Q: The target is an ester cyclase from Microbacteriaceae, and the binder is a nanobody.

Target sequence: MSDEENFELVRRFNQVPGKDLSVLDELVAPDFVVHGGNGLEVRGRESWRQFLLTAGEQFQGEDVESGIDELIGNGDLVAERWWIRTPVGIRRGITLHRVADGKLQEDWVVFEDIPADGATPPAAAS

Starting nanobody: QVQLVESGGGLVQPGGSLRLSCAASGIFDIILLAGWYRQAPGKQRELVARSNYFGGTKYADSVKGRFTISRDNDKSTVYLQMNSLKPEDTAVYYCNIHTYSREENSFDESWGQGTQVTVSS

Predicted starting complex, target first:
């Protein structure tokens, strides 16, 4: 597959949370694995579907926005630099996607959390 | 398996405050979703507040601006700060937590036993 075809697959994958999860059958392999950082390791497309059912609203909703800053392709690999803004701060990360047979096969995720400024009120002046 | 210990309920006058706590223990790596529901006599259980994996929150319209959900991940504990309490807030409050275990590649949902909150004029 071309880099642009792989990029479109990644863009579609990022849009799945909070939506029709049946599209995962088109996007990821049955044995898809996410190495998700902070102890998250989800093995299998059906387990990933369950993760999204449990946590899907985290990626959708009026308090959450996200974006992709860069996609870089090399053969079967796509590196994605991304961010998510939430009420508690910004998560920024990089995901390496492995693609085969027109489907995502494996994701390796690293990220950092940057807390929101000003969450603690000033000490009482009075 | 995940066990929940709820505390902090009681009797309070209108305008008062209470803080509910829900401590989770057992075999899990991640709390994916945590929330508080309530059930008044003769009514169905309803969502009060929910906190997701990224810290986003959702509140019932009737409690917005008065109640605040928070969590302490180091203690695996979820809190509900209830301010400006009204008689309509009288209910049994239930903690609900969804967890993930990496070793078992499994997801669990757990409910607390409930704690009574009574706001009496």
């Amino acid at each position: 597959m071309s880099d642009e075809e792989n990029f479109e697959l990644v863009r579609r994958f990022n849009q799945v949370p909070g939506k029709d999860l049946s599209v995962l059958d088109e996007l990821v392999a049955p044995d898809f694995v996410v190495h998700g950082g902070n102890g998250l390791e989800v093995r299998g497309r059906e387990s990933w579907r369950q993760f999204l059912l449990t946590a899907g609203e985290q990626f959708q909703g009026e308090d959450v926005e996200s974006g992709i800053d860069e996609l870089i392709g090399n053969g079967d690999l796509v590196a994605e630099r991304w961010w998510i803004r939430t009420p508690v701060g910004i998560r920024r990360g990089i995901t390496l996607h492995r693609v085969a047979d027109g489907k995502l096969q494996e994701d390796w995720v690293v990220f950092e959390d940057i807390p929101a400024d000003g969450a603690t009120p000033p000490a009482a002046a009075s | 398996q995940v066990q929940l210990v709820e505390s902090g309920g009681g009797l309070v006058q209108p305008g008062g405050s209470l803080r509910l706590s829900c401590a989770a223990s057992g075999i899990f790596d991640i709390i994916l979703l945590a929330g508080w529901y309530r059930q008044a006599p003769g009514k169905q259980r309803e969502l009060v507040a929910r906190s997701n994996y990224f810290g986003g929150t959702k509140y019932a319209d009737s409690v917005k601006g008065r109640f605040t959900i928070s969590r302490d991940n180091d203690k695996s504990t979820v809190y509900l700060q209830m301010n400006s309490l009204k008689p309509e807030d009288t209910a049994v409050y239930y903690c609900n937590i969804h967890t993930y275990s990496r070793e078992e590649n499994s997801f669990d949902e757990s409910w607390g036993q409930g704690t009574q909150v009574t706001v009496s004029s």

Where is the site?

A: It spans the target's L40–R43 strand, a helix bearing S47, Q50, F51, T54 and A55, the E57–F59 loop, and nearby R91. Numbering is sequential along each chain, not an antibody scheme. All structures and outcomes here are computed predictions, not measurements.

Q: What does Y53R+F54N do in the binder's CDR2?

A: Y53 grazes target N38, Q58 and R91, while F54 rests against Q58, F59 and R91. The mutant is predicted to bind far more weakly than the start. No reliable placement emerges, so lost aromatic packing is only a possible cause.

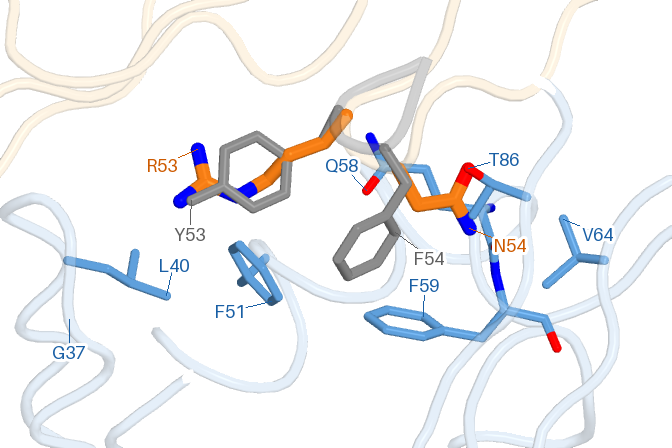
Y53R+F54N overlaid on the earlier pose near target Q58 and F59, with old side chains gray, new ones orange and target residues blue. Dashes in these pictures mark polar contacts in a single prediction; a bond that most other predictions lack is treated as absent in the text.

Q: And N105Q+F107V in CDR3?

A: N105 hydrogen-bonds to target S47 and the R43 backbone; F107 covers target S47, Q50 and F51. Computed binding drops sharply, with no dependable complex. A longer amide may misalign the hydrogen bonds, or valine may cover too little helix.

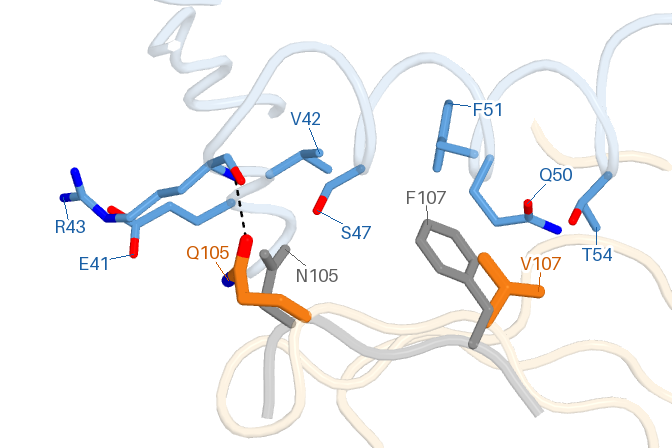
N105Q+F107V near target R43, S47, Q50 and F51.

Q: What about L32Y+Y53A?

A: L32, in CDR1, sits against target F51 and T54; Y53 skims target N38, Q58 and R91. This is a far poorer predicted binder, and its position is uncertain. Tyrosine may fit the helix badly, though either substitution could be responsible.

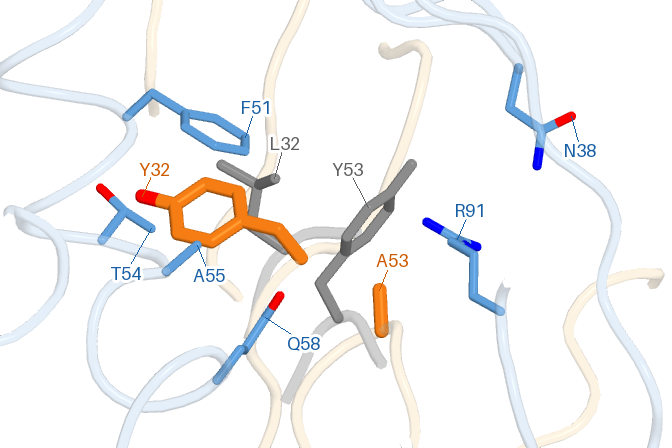
L32Y+Y53A overlaid on the earlier pose near target F51, T54 and R91.

Q: How does G56A+Y100F fare?

A: G56, in CDR2, has no lasting contact. Y100, in CDR3, lies along target L40, E41 and V42, hydrogen-bonding to the E41 backbone. The pair is predicted to boost binding, making this the incumbent, the design later mutants build on.

A56 meets target F59, and F100 keeps the strand packing without the hydroxyl's bond. Binder N52 now bonds to the target's A55 backbone and Y53 reaches target F51, while R50 loses its salt bridge to target E57 and F54 leaves target Q58 and R91. Better nonpolar contact may outweigh those losses.

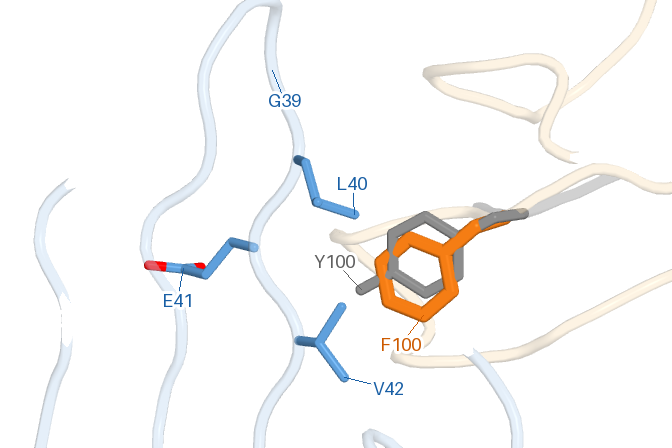
Y100F beside target L40, E41 and V42.

Q: What happens with L32V+Y53H?

A: Both old residues touch target F51, and L32 also meets T54. Predicted binding falls far below the incumbent's, without a trustworthy arrangement. Shorter valine and more polar histidine may cover this hydrophobic patch poorly.

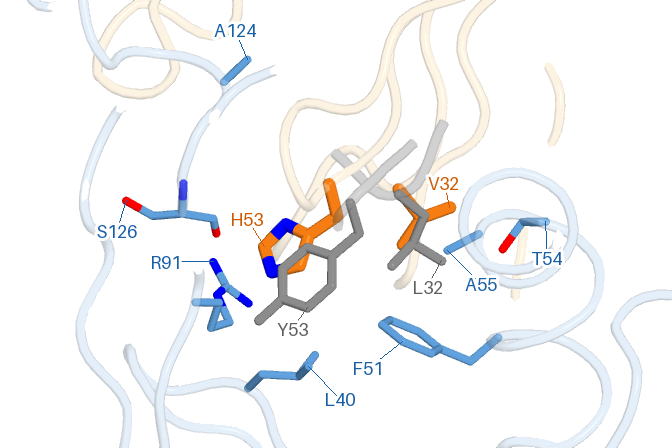
L32V+Y53H near target F51, T54 and A55.

Q: And L33F+N52D?

A: L33, in CDR1, brushes target T54 and Q58. N52 bonds to the target's A55 backbone and nestles against A55 and F59. The pair is expected to hurt greatly. The binder moves: F33 meets target T54 and A55, D52 meets Q58, and Y53 leaves target F51. Aspartate cannot donate a hydrogen bond as asparagine does, which may contribute.

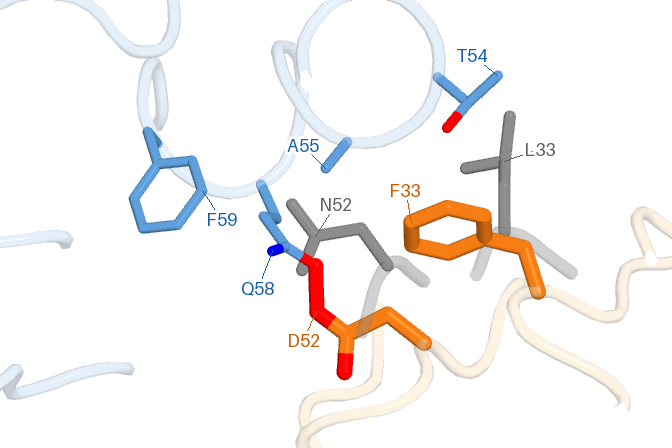
L33F+N52D beside target T54, A55, Q58 and F59.

Q: What does N52T+K58H do?

A: N52 holds target A55 and F59, while K58, also in CDR2, grazes target Q58. Computed binding goes down. T52 only skims that glutamine, and H58 has no stable partner. Binder F54 trades target F51 for Q58 and R91, and R50 regains its salt bridge. Threonine may lack the reach for asparagine's backbone bond.

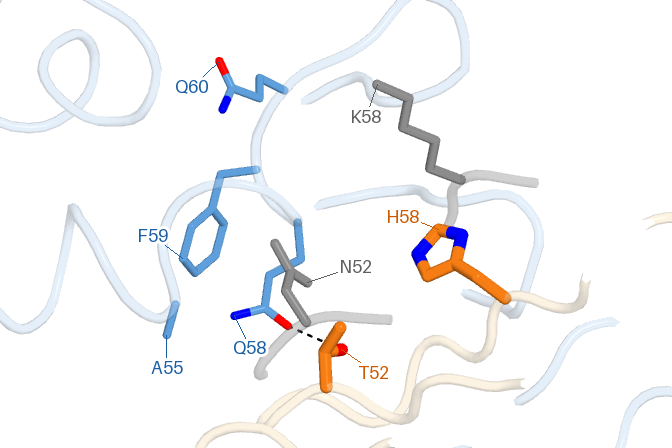
N52T+K58H near target A55, Q58 and F59.

Q: How about Y53E+R102Q?

A: Y53 leans on target F51. R102, in CDR3, touches target G39 and E41, and its backbone bonds to R43. Predicted binding is essentially unchanged, so the incumbent stays. In an altered pose, E53 forms a salt bridge with target R91, while Q102 meets target L40 and E41 and bonds to the latter's backbone. These gains may offset lost packing, including binder F54's against target F51 and I84.

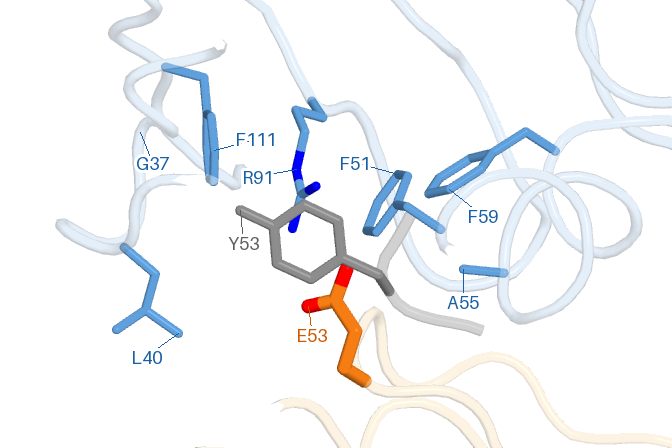
Y53E near target F51 and R91.

Q: What comes of L32F+N52G?

A: L32 contacts target F51 and T54, and N52 engages target A55 and F59. The mutant is a poorer predicted binder. It settles differently, with F32 adding target A55 and G52 only brushing Q58. Losing the amide's hydrogen bond may cost more than the larger ring supplies.

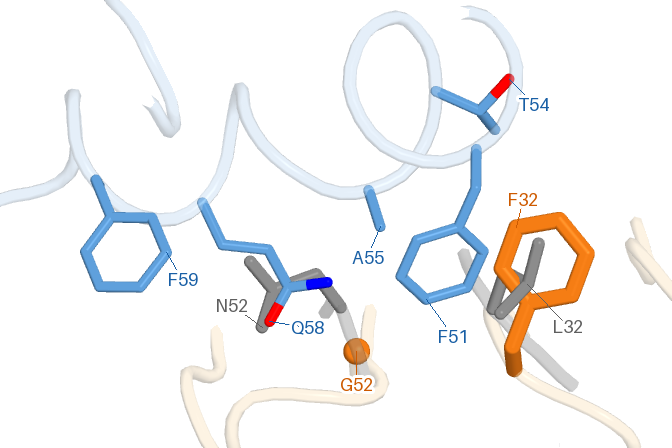
L32F+N52G near target F51, T54, A55 and Q58.

Q: And R50S+F100L?

A: R50, in CDR2, hydrogen-bonds to target Q58; F100 covers target L40, E41 and V42. The pair is predicted to diminish binding. S50 makes no sustained contact and L100 hardly reaches the strand, suggesting that one or both replacements are too small.

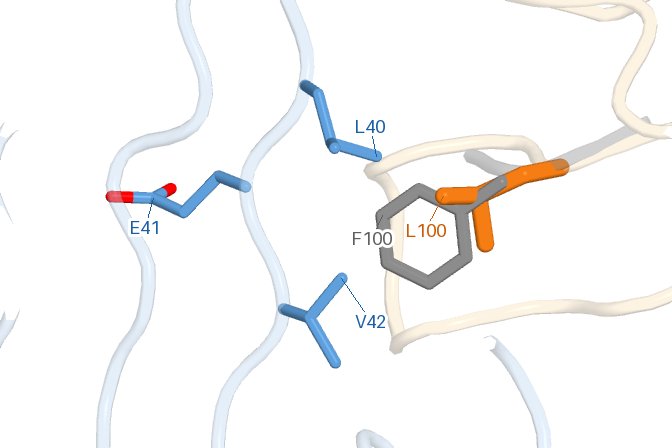
F100L beside target L40, E41 and V42.

Q: What about L32F+F107I?

A: Both old residues face the target helix, L32 at F51 and T54, F107 at S47, Q50 and F51. The mutant is predicted to bind more weakly. F32 again adds target A55, but I107 loses S47. The helix may prefer the original shapes, with leucine at 32 and a broad ring at 107.

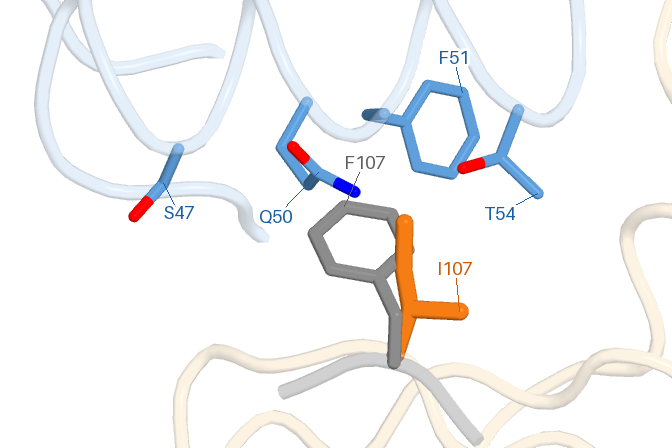
F107I beside target S47, Q50 and F51.

Q: How does F54W+G55D compare?

A: Binder F54 lies against target F51 and I84, and G55 skims target T86, P87 and V88. Computed binding declines. The binder repositions, with W54 on target Q58, F59 and R91, D55 lacking a steady partner, and Y53 off target F51. Extra bulk or lost glycine flexibility may disturb this turn.

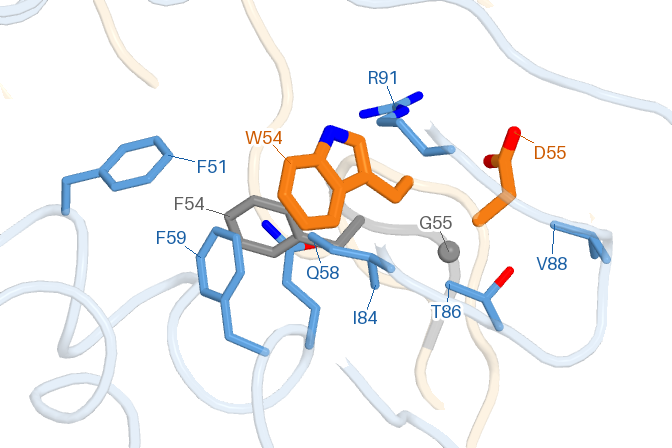
F54W+G55D near target F51, F59, I84 and R91.

Q: And T57Y+K58S in CDR2?

A: T57 has only glancing contact with target P87, as K58 does with target Q58. The pair is expected to hurt. Y57 grazes target V88, and S58 holds nothing consistently. Such marginal contacts do not explain the decline.

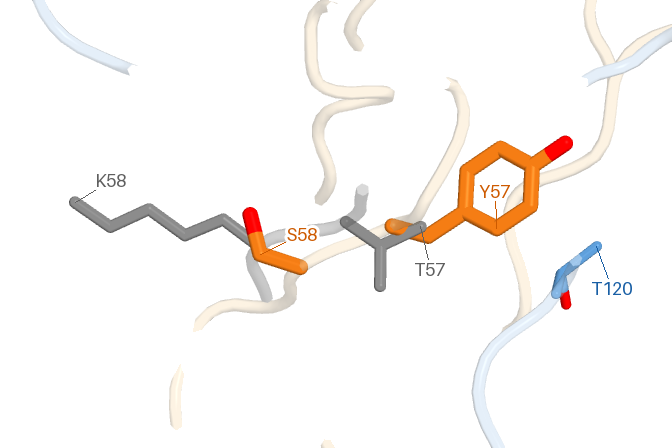
T57Y+K58S near target T120, with the old binder overlaid on the new pose.

Q: What does I30V+A34S do in CDR1?

A: I30 touches target L40, while A34 has no regular partner. This is a better predicted binder and becomes the incumbent. V30 touches target G39 as well as L40; S34 still makes no lasting contact. Valine may fit more neatly, or serine may influence the loop's shape, but their effects cannot be separated.

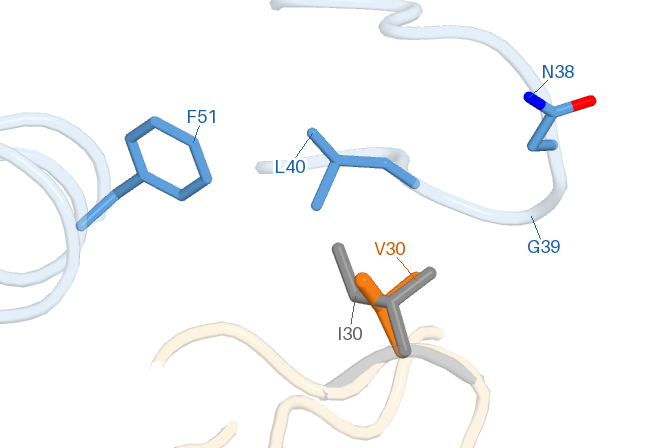
I30V near target G39 and L40.

Q: What about N52D+G55D?

A: N52 bonds to the target's A55 backbone, and the G55 backbone now bonds to target T86. Computed binding falls steeply. The binder shifts and both bonds vanish, leaving D52 against target Q58 and D55 brushing V88. Binder V30 also leaves target L40, and F54 leaves target F51. The aspartates probably disrupt the hydrogen bonding that seats CDR2.

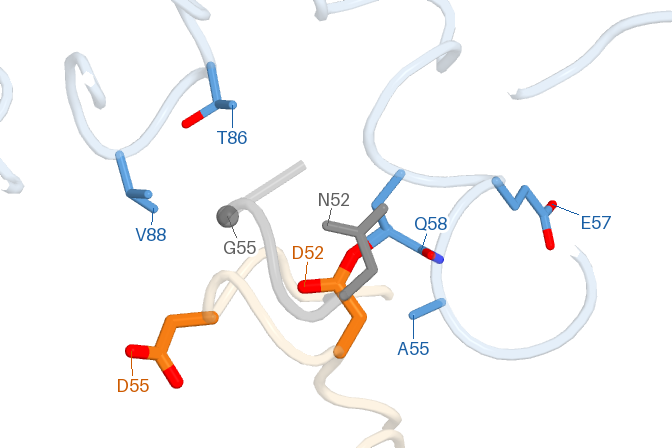
N52D+G55D near target A55, Q58, T86 and V88.

Q: How does L32M+F54L fare?

A: L32 meets target F51 and T54, and binder F54 meets target F51 and I84. The mutant is predicted to bind much more weakly, and no credible pose results. Both replacements are hydrophobic, so shape seems to matter at one or both positions.

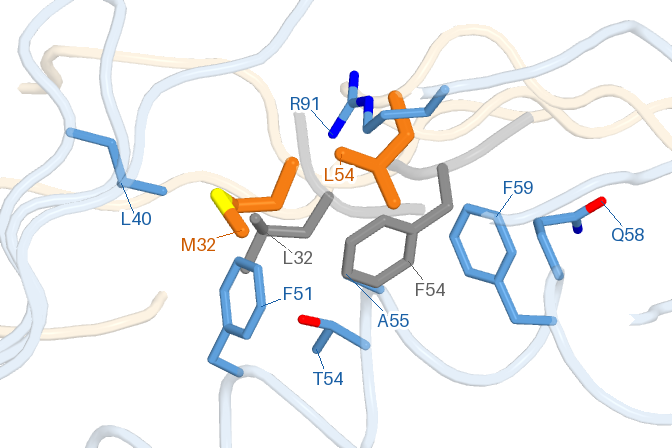
L32M+F54L near target F51, T54 and F59.

Q: And R102S+D108E in CDR3?

A: R102 rests on target E41, with its backbone bonded to target R43; D108 has no persistent contact. Computed binding goes up, and both substitutions are kept.

S102 retains those contacts and adds hydrogen bonds to the target's G39 and E41 backbone, while E108 remains unengaged. As the binder resettles, L33 meets target T54, and N52 switches its bond from the target's A55 backbone to that of E57. Y53 leaves target L40 and F51 and bonds backbone to backbone with A55. A small hydroxyl may suit the strand edge, though an indirect effect of E108 remains possible.

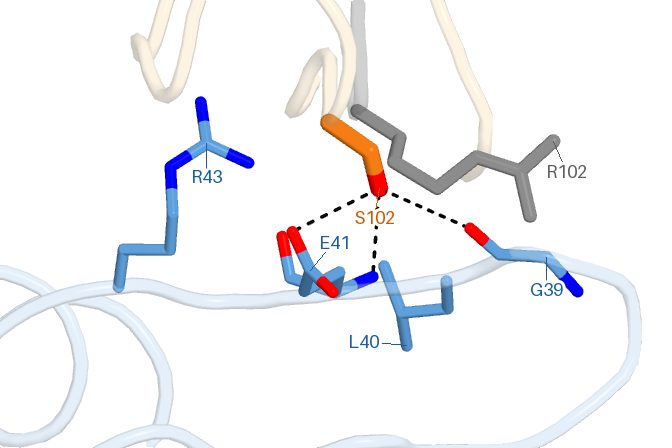
R102S beside target G39, L40, E41 and R43.

Q: Which design is best overall?

A: The one carrying I30V+A34S+G56A+Y100F+R102S+D108E. It is a far better predicted binder than the start, with a confidently modelled interface.

Its sequence: QVQLVESGGGLVQPGGSLRLSCAASGIFDVILLSGWYRQAPGKQRELVARSNYFGATKYADSVKGRFTISRDNDKSTVYLQMNSLKPEDTAVYYCNIHTFSSEENSFEESWGQGTQVTVSS

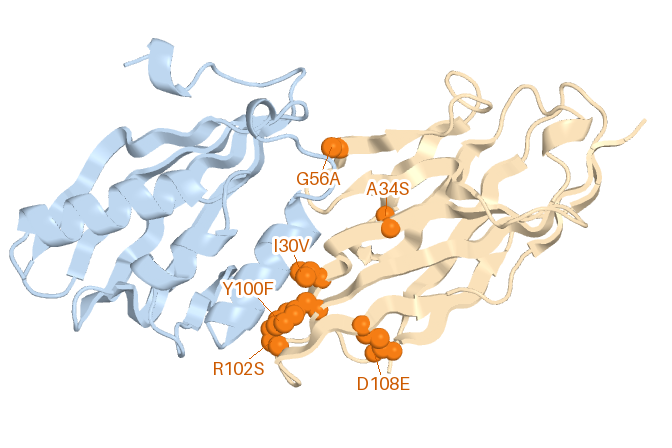
The whole final complex, target pale blue and binder pale orange, with side chains that differ from the start as orange spheres.

Q: What does this target want from a binder?

A: The predictions favor a well-shaped hydrophobic cluster around target F51: aliphatic V30 and L32, with aromatic F100 also covering target L40 and V42, and F107 lying along the helix. Beside it, small polar S102 and N105 hydrogen-bond to the target backbone at G39, E41 and R43.

In CDR2, they favor a neutral amide at N52 for bonding to the target backbone, F54 and small A56 against target F59, and glycine at 55. Binder R50 pairs with target E57, although that salt bridge also appears in poorer mutants. Y53 engages target R91, and glutamate there appears tolerable alongside R102Q.

Because substitutions come in pairs, individual preferences remain inferences. Still, the predictions argue against aspartate at binder positions 52 and 55, replacing L32, N52 or F54, and trading the rings at 100 and 107 for smaller aliphatic side chains.